The target is a response regulatory domain-containing protein from Candidatus Firestonebacteria, possibly a single domain of it. Its site spans helices, a strand and neighboring loops.

Target sequence: MKTILVVDDEENIRQLYSEAFKEEGYNVLLAATGTEGLEMASKNTVDLIILDIRLPDIDGLSVLEKLSRDNKKEVPPVILNSAYSGYENNSNVWLAEKYLIKSGDLEELKNTVKKIVERK

Starting antibody Fv: VH: QVQLQESGPGLVKPSETLSVTCTVSGGSISSSDSLWGWIRQPPGKGLEWIGSIFSDRSTEYNPSLKSRVTISVDTSKNQFSLKLSSVTAADTAVYYCAREKRNFHSDSDTDPGHGFQHWGQGTLVTVSS VL: DIQMTQSPSTLSASVGDSVTITCRASQSFSNLRAWYQQKPGKAPKLLIYKASNLQSGVPSRFSGSGSGTEFTLTISSLQPDDFATYYCQQKYVLDFTFGQGTKLEIK

Predicted starting complex, target first:
């Protein structure tokens, strides 16, 4: 069973994604802050991270940089999931597998997760 | 179809600064989907990555060269340049510019990134007194 | 600091042979690995990206595999055009490291 970590400060998003990915057969871990996300990625075997950019404590691009520089553990693929376009110029985006805009339709996100997780 | 062309001085004296420029055509140096790199190859030896520059102008440099390297962009000329200070004979090499392209937004099975797909022809720079 | 060891440094083979070139990294990283072919006087040409994906226009007799600290390039049924120097490359964070190269020579 593959484990997805969702890092997003909005409770409604965390619950929506948790329900959707559990229905697809994944184990789902949830974090509300960047610091919590880093801690959970360190303490658990995580197969993919869905990471919001705007977080209350540290931004998701900084979370991504910290994950990538941790050499104790192989970094799982990261999907950046943002309500906004325009972050693409930031060099830390190059550390992510994909950058997806939040949408009311989860089909693109679900398909992307499946493609990444099943290739490993 | 992006094309890259290096131009350099051919000969540089020891202790001086080596400068090479890459002219980009068929695409924009400022595109967020592109990473621009410098790679060198001493005659008869292997490839060495020097550094890269991103569309936000941030840079990453090979740690062994970092103290001597600057990469910069001139958007008006669609060019990026390498400067390597305090050169010695060990810096004699063919200097290549190259591009890595990513597709961050597509759910396509193919993402061409994580390798330099496009290369210039290379320009030899010799460090000699 | 990543160290890359590519082996063998020189490989002699005949047309029709299958050969394998190996790279070992000092640390285990993601599948952000590439292979390049270079002929004398020419720029390197990307063959394989993300460990196992063929670049457009590259013949299917080239394949990449491996995980952890070791990854390989396999060339099956060698053709005359395949005699060249091959380089592996690993990406760590935003940094690139090349292997030392393998010269593939005709026997």
């Amino acid at each position: 069973m593959k484990t997805i970590l969702v890092v997003d400060d909005e409770e409604n998003i965390r619950q929506l994604y948790s329900e959707a990915f559990k229905e697809e057969g994944y184990n789902v871990l949830l974090a509300a802050t960047g610091t919590e996300g880093l801690e959970m990625a360190s303490k658990n075997t995580v197969d993919l991270i869905i990471l919001d950019i705007r977080l209350p404590d540290i931004d998701g691009l900084s979370v991504l940089e910290k994950l990538s520089r941790d050499n104790k553990k192989e970094v799982p693929p990261v999907i950046l999931n943002s309500a906004y376009s325009g972050y693409e110029n930031n060099s830390n985006v190059w550390l992510a597998e994909k950058y997806l805009i939040k949408s009311g339709d989860l089909e693109e996100l679900k398909n992307t997760v499946k493609k990444i997780v099943e290739r490993k | 179809q992006v094309q890259l062309q290096e131009s350099g001085p051919g000969l540089v004296k020891p202790s001086e600064t080596l400068s090479v420029t890459c002219t980009v055509s068929g695409g924009s140096i400022s595109s967020s989907d592109s990473l621009w790199g410098w790679i060198r190859q001493p005659p008869g030896k292997g490839l060495e990555w020097i550094g890269s520059i991103f569309s936000d102008r941030s840079t990453e440099y090979n740690p062994s060269l970092k103290s001597r390297v600057t990469i910069s962009v001139d958007t008006s000329k669609n060019q990026f340049s390498l400067k390597l200070s305090s050169v010695t004979a060990a810096d004699t090499a063919v200097y290549y510019c190259a591009r890595e392209k990513r597709n961050f937004h597509s759910d396509s099975d193919t993402d061409p990134g994580h390798g330099f797909q496009h290369w210039g022809q290379g320009t030899l720079v010799t460090v000699s007194s | 600091d990543i160290q890359m060891t590519q082996s063998p440094s020189t490989l002699s083979a005949s047309v029709g042979d299958s050969v394998t070139i190996t790279c070992r990294a000092s640390q285990s990283f993601s599948n952000l690995r590439a292979w390049y072919q270079q002929k004398p006087g020419k720029a390197p040409k990307l063959l394989i990206y993300k460990a196992s994906n063929l670049q457009s226009g590259v013949p299917s007799r080239f394949s990449g595999s491996g995980s952890g600290t070791e990854f390989t390039l396999t060339i099956s049924s060698l053709q005359p055009d395949d005699f060249a120097t091959y380089y592996c490359q690993q990406k760590y964070v935003l940094d690139f490291t090349f292997g030392q190269g393998t010269k593939l020579e005709i026997k």

Numbering is sequential along each chain, and numbered residues without a heavy-chain or light-chain label belong to the target. All structures and effects on binding are computed rather than measured. Each variant is compared with its parent, the best design so far.

The first variant is heavy-chain p.His105Asn + light-chain p.Tyr92Arg. The histidine packs against and hydrogen-bonds to Glu88 and Tyr99; the tyrosine bonds to the Arg69 backbone. With both edits in place, predicted binding is about the same as the parent's. The asparagine only grazes the target, but new links may compensate: the arginine bonds to Asn71, and heavy-chain Asp111 pairs with Lys98.

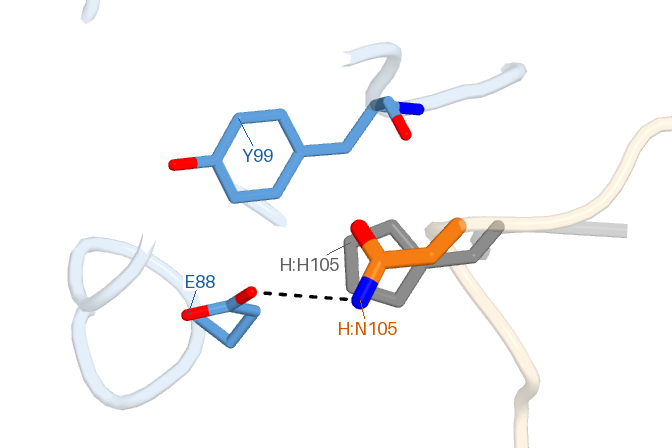
Heavy-chain p.His105Asn beside Glu88 and Tyr99, with the old side chain gray, the new one orange and target residues blue. Each close-up shows one of several predicted models, with close polar atoms joined by dashes; the text follows the consensus of the predictions, so the two can differ.

In heavy-chain p.Arg102Ser + heavy-chain p.Asp111Glu + light-chain p.Leu94Phe, the original arginine packs against Trp94 and bonds to the backbones of Trp94, Ala96 and Glu97. The aspartate skims Glu97 and Lys98, and the leucine contacts Ser91 and Leu95. Computed binding is flat. Serine still meets Trp94 and phenylalanine keeps the leucine's partners, suggesting that the arginine's hydrogen bonds are dispensable.

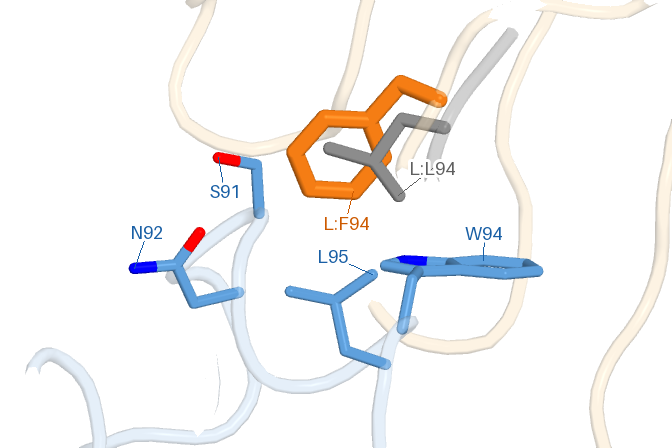
Light-chain p.Leu94Phe with Ser91, Asn92, Trp94 and Leu95.

Heavy-chain p.Asp56Ser replaces a residue that touches Asn89 and Asn90 and bonds to the Ser91 backbone. The resulting antibody is predicted to bind as tightly as the parent. Serine makes no lasting contact and heavy-chain Ser58 loses its bond to Ser91, so these interactions apparently contribute little here.

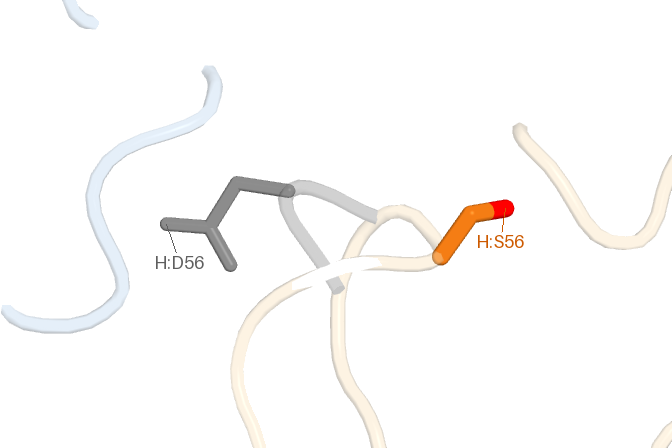
Heavy-chain p.Asp56Ser, with the parent overlaid on the new pose.

Heavy-chain p.Ser55Arg + heavy-chain p.Arg102Glu alters a serine bonded to Asn89 and the arginine against Trp94. Applied to the parent, the pair strongly disfavors modelled binding. No reliable pose emerges. Crowding near Asn89 or repulsion between the new glutamate and Glu97 could be responsible.

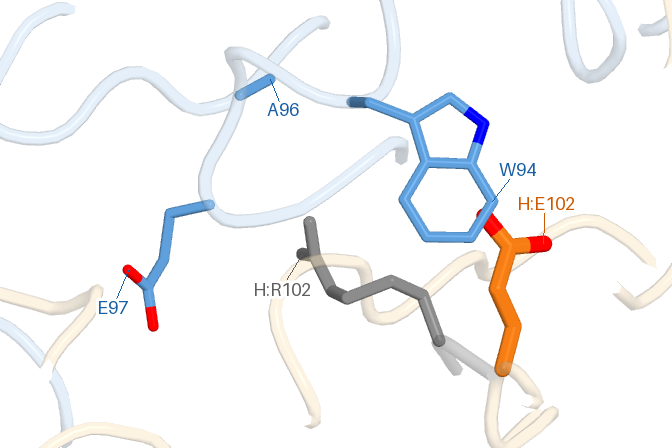
Heavy-chain p.Arg102Glu with Trp94, Ala96 and Glu97.

Heavy-chain p.Asn103Arg changes a residue whose backbone bonds to Lys98. If this edit is made, the antibody is expected to bind equally well. The bond persists, probably because it needs no particular side chain.

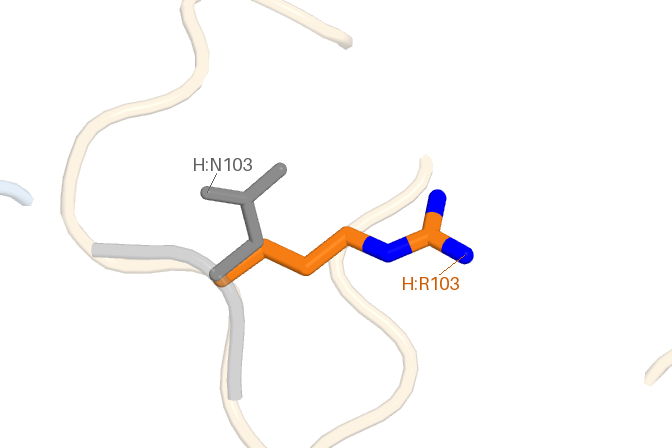
Close-up of heavy-chain p.Asn103Arg.

Heavy-chain p.Thr110Phe replaces a CDR-H3 threonine with no stable target contact. Predicted binding rises, and this variant becomes the parent. The phenylalanine also lacks a steady partner, while light-chain Phe29 reaches Asn71 and heavy-chain Asp111 nears the like-charged Glu97. These contacts do not readily explain the gain.

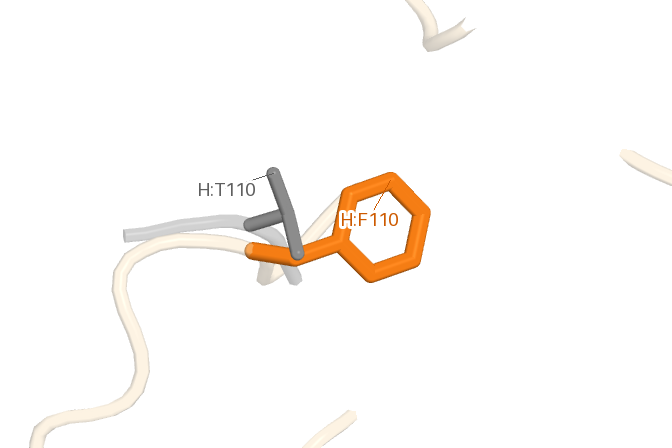
Close-up of heavy-chain p.Thr110Phe.

Heavy-chain p.Ser34Trp + heavy-chain p.Asp56Ile changes a serine grazing Trp94 and the aspartate contacting Asn89 and Ser91. With these edits in place, computed binding is far weaker. The antibody cannot be placed reliably. Since serine is tolerated in place of the aspartate, added hydrophobic bulk at either position seems a likelier cause than lost charge.

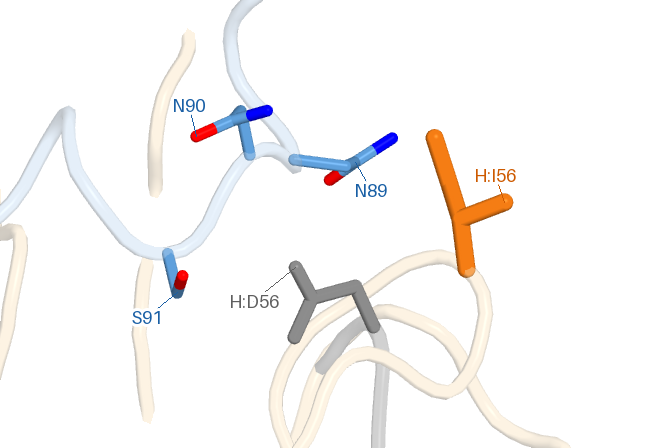
Heavy-chain p.Asp56Ile with Asn89, Asn90 and Ser91.

Heavy-chain p.Asp109Ser removes a carboxylate resting against Lys115. Modelled binding is down relative to the parent. The pose shifts: serine meets Leu100 and heavy-chain Phe110 engages Val93 and Tyr99, but hydrogen bonds to Ala96, Glu97 and Lys98 disappear. Negative charge may suit this lysine-bearing surface.

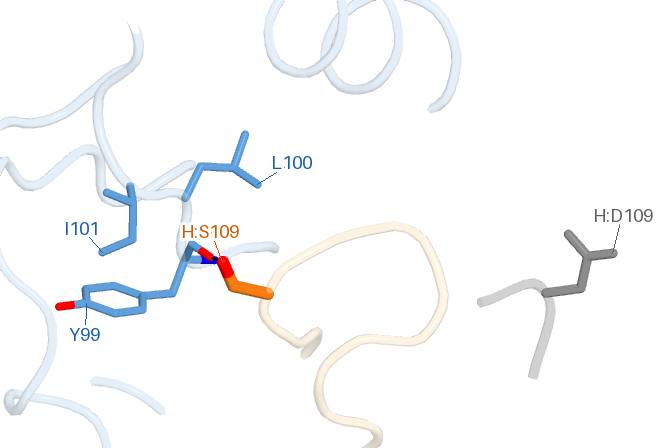
Heavy-chain p.Asp109Ser with Tyr99, Leu100 and Ile101, the parent overlaid on the new pose.

In heavy-chain p.Leu35Met + heavy-chain p.Arg102Met, both original residues lie against Trp94, and the arginine also bonds to the Ala96 and Glu97 backbones. The result is a tighter predicted binder, and both edits are carried forward. Both methionines contact Trp94 in a shifted pose, where heavy-chain Phe104 leaves Val93 and Trp94 for Glu88, and heavy-chain Ser32 bonds to Asn89. Flexible nonpolar side chains plausibly fit the indole ring well, although neither edit can be credited alone.

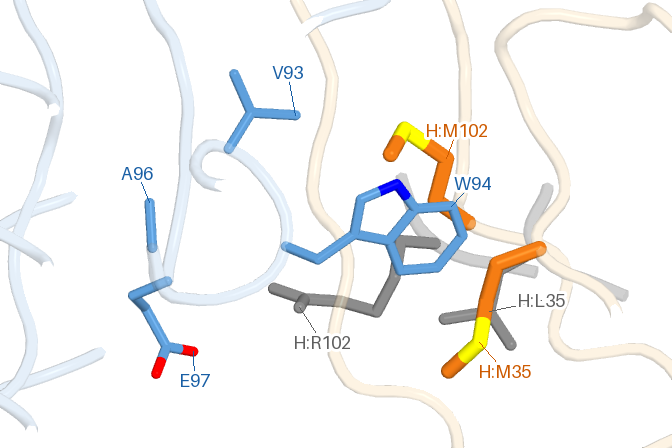
Heavy-chain p.Leu35Met + heavy-chain p.Arg102Met with Val93, Trp94, Ala96 and Glu97.

Next is heavy-chain p.Phe54Val + heavy-chain p.Glu100Arg + heavy-chain p.Asp107Tyr. The phenylalanine contacts Ser91 and Trp94, the glutamate touches Trp94, and the aspartate lies near Glu88. Together the edits strongly disfavor computed binding. Valine keeps only Ser91, arginine stays against Trp94, and tyrosine meets Ser85. Light-chain Lys91 loses its bond to the Trp94 backbone. A poorer grip on Trp94 may outweigh any relief of repulsion at Glu88.

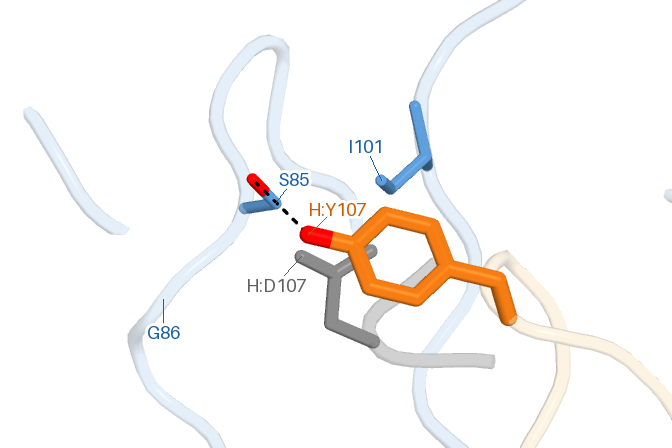
Heavy-chain p.Asp107Tyr with Ser85, Gly86 and Ile101, the parent overlaid on the new pose.

Heavy-chain p.Phe54Gly + heavy-chain p.Phe104Asn + light-chain p.Phe29Asn removes rings that respectively cover Ser91 and Trp94, contact Glu88, and brush Glu74 and Val75. If these edits are made, the antibody is expected to bind far worse. Glycine only skims Ser91, the heavy-chain asparagine has no stable partner, and the light-chain asparagine grazes Glu74. Lost aromatic packing on Trp94 is again a suspect, though it is not tested separately.

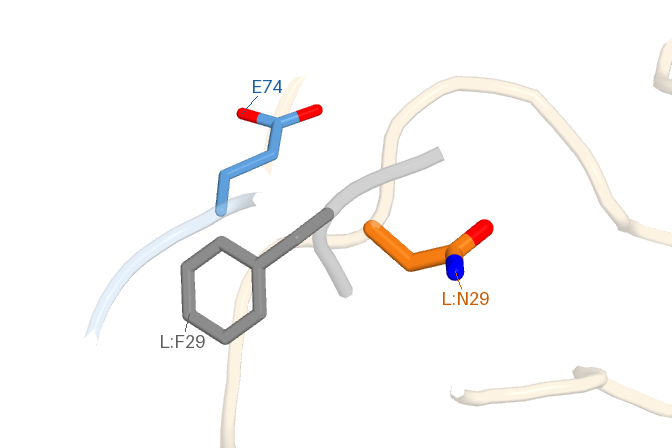
Light-chain p.Phe29Asn with Glu74, the parent overlaid on the new pose.

In heavy-chain p.Phe104Tyr + light-chain p.Asn31Gly + light-chain p.Val93Ser, the original phenylalanine contacts Glu88. The asparagine skims Glu74, Glu97 and Arg119, and the valine rests on Ser68, Arg69 and Leu95. Predicted binding rises, and all three edits enter the parent. Each new residue touches the target less, yet heavy-chain Asp56 gains contacts with Asn90 and Ser91, and heavy-chain Asp107 no longer sits near Glu88. The benefit may therefore be indirect, through better seating, and cannot be assigned to one edit.

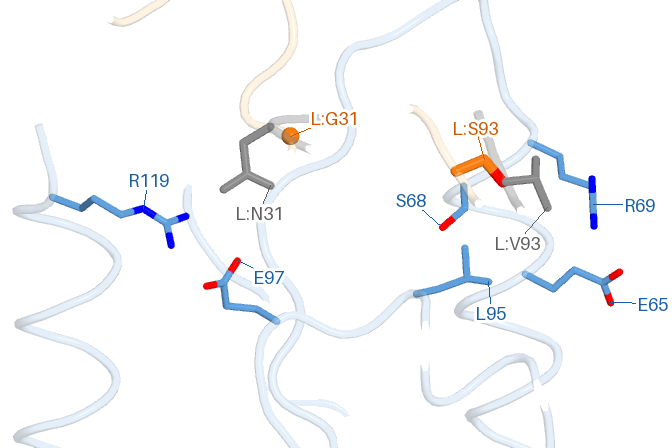
Light-chain p.Asn31Gly + light-chain p.Val93Ser with Glu65, Ser68, Arg69, Leu95, Glu97 and Arg119.

Heavy-chain p.Ser32Tyr + heavy-chain p.Asp56His + heavy-chain p.His105Tyr changes a serine against Glu88 and Asn89, the aspartate engaging Asn90 and Ser91, and a histidine now without steady contact. With these in place, modelled binding is far weaker. No dependable pose is found; larger rings may crowd the stretch from Glu88 to Ser91.

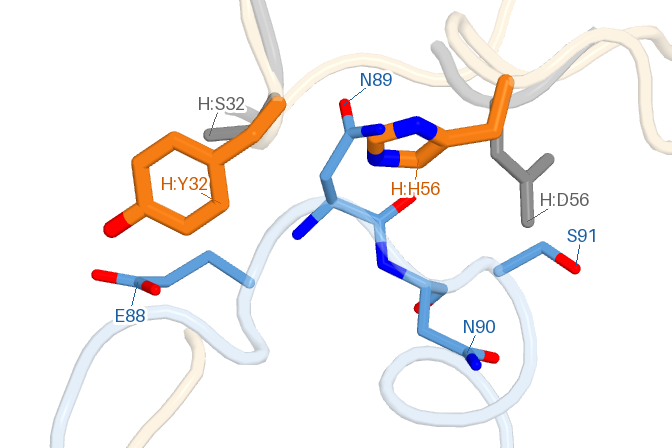
Heavy-chain p.Ser32Tyr + heavy-chain p.Asp56His with Glu88, Asn89, Asn90 and Ser91, the variant overlaid on the parent's pose.

Heavy-chain p.Asp111Glu + light-chain p.Leu94Ala alters an aspartate salt-bridged to Lys98 and a leucine against Trp94 and Leu95. Computed binding is sharply down. Glutamate preserves the bridge, whereas alanine scarcely reaches Leu95, and heavy-chain Pro112 loses Ala96. Lost hydrophobic packing is the likelier cause, since the same glutamate is tolerated alongside a light-chain phenylalanine, albeit in an earlier pose.

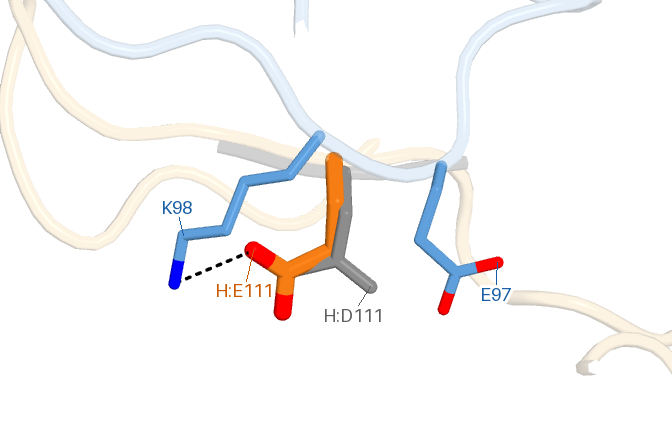
Heavy-chain p.Asp111Glu with Glu97 and Lys98.

Heavy-chain p.Ser108Thr + light-chain p.Leu94Val changes that same leucine and a serine that packs against Ile101 and pairs with its backbone. The result is a looser predicted binder. Threonine retains both interactions, while valine touches Arg69 and Leu95 but misses Trp94, suggesting that it is too short.

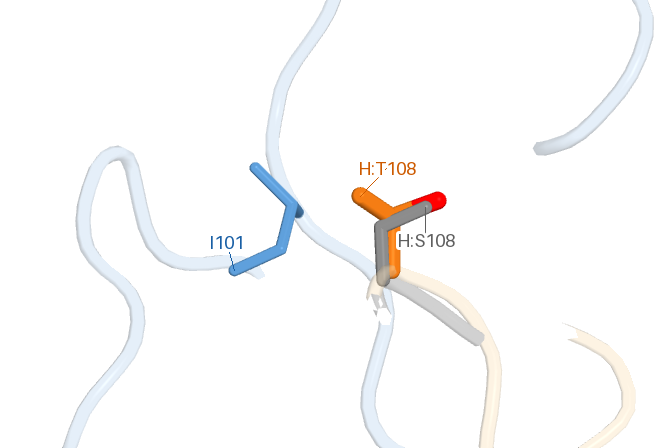
Heavy-chain p.Ser108Thr with Ile101.

The best design is the twelfth variant, predicted to bind far better than the start, with a confidently modelled interface. It carries heavy-chain edits p.Leu35Met + p.Arg102Met + p.Phe104Tyr + p.Thr110Phe and light-chain edits p.Asn31Gly + p.Val93Ser.

Final sequence: VH: QVQLQESGPGLVKPSETLSVTCTVSGGSISSSDSMWGWIRQPPGKGLEWIGSIFSDRSTEYNPSLKSRVTISVDTSKNQFSLKLSSVTAADTAVYYCAREKMNYHSDSDFDPGHGFQHWGQGTLVTVSS VL: DIQMTQSPSTLSASVGDSVTITCRASQSFSGLRAWYQQKPGKAPKLLIYKASNLQSGVPSRFSGSGSGTEFTLTISSLQPDDFATYYCQQKYSLDFTFGQGTKLEIK

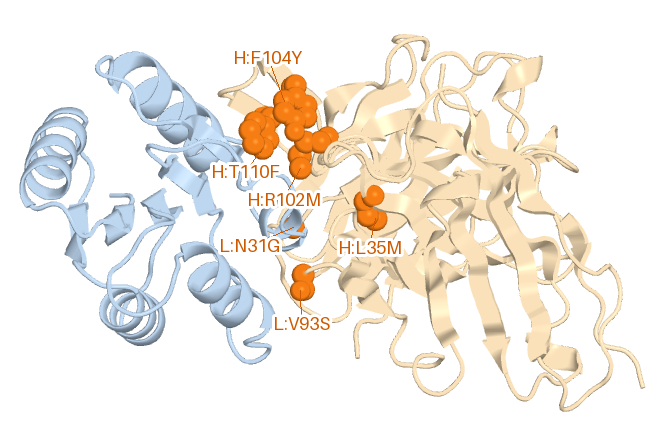
The final complex, with the target pale blue, the antibody pale orange and side chains that differ from the start as orange spheres.

Overall, the predictions favor enclosing Trp94 with substantial nonpolar side chains: heavy-chain Met35, heavy-chain Phe54, heavy-chain Met102 and light-chain Leu94, which also covers Leu95. Along the target strand, the favored design pairs backbones through heavy-chain Ser108 with Ile101 and heavy-chain Phe110 with Tyr99, while acidic residues at heavy-chain positions 109 and 111 meet Lys98. Small polar residues appear to suit heavy-chain positions 32, 55 and 56, facing Glu88 through Ser91. Mostly on the evidence of combined edits, the predictions argue against adding bulk there, shrinking heavy-chain Phe54 or light-chain Leu94, placing an acid at heavy-chain position 102, or removing the one at heavy-chain position 109.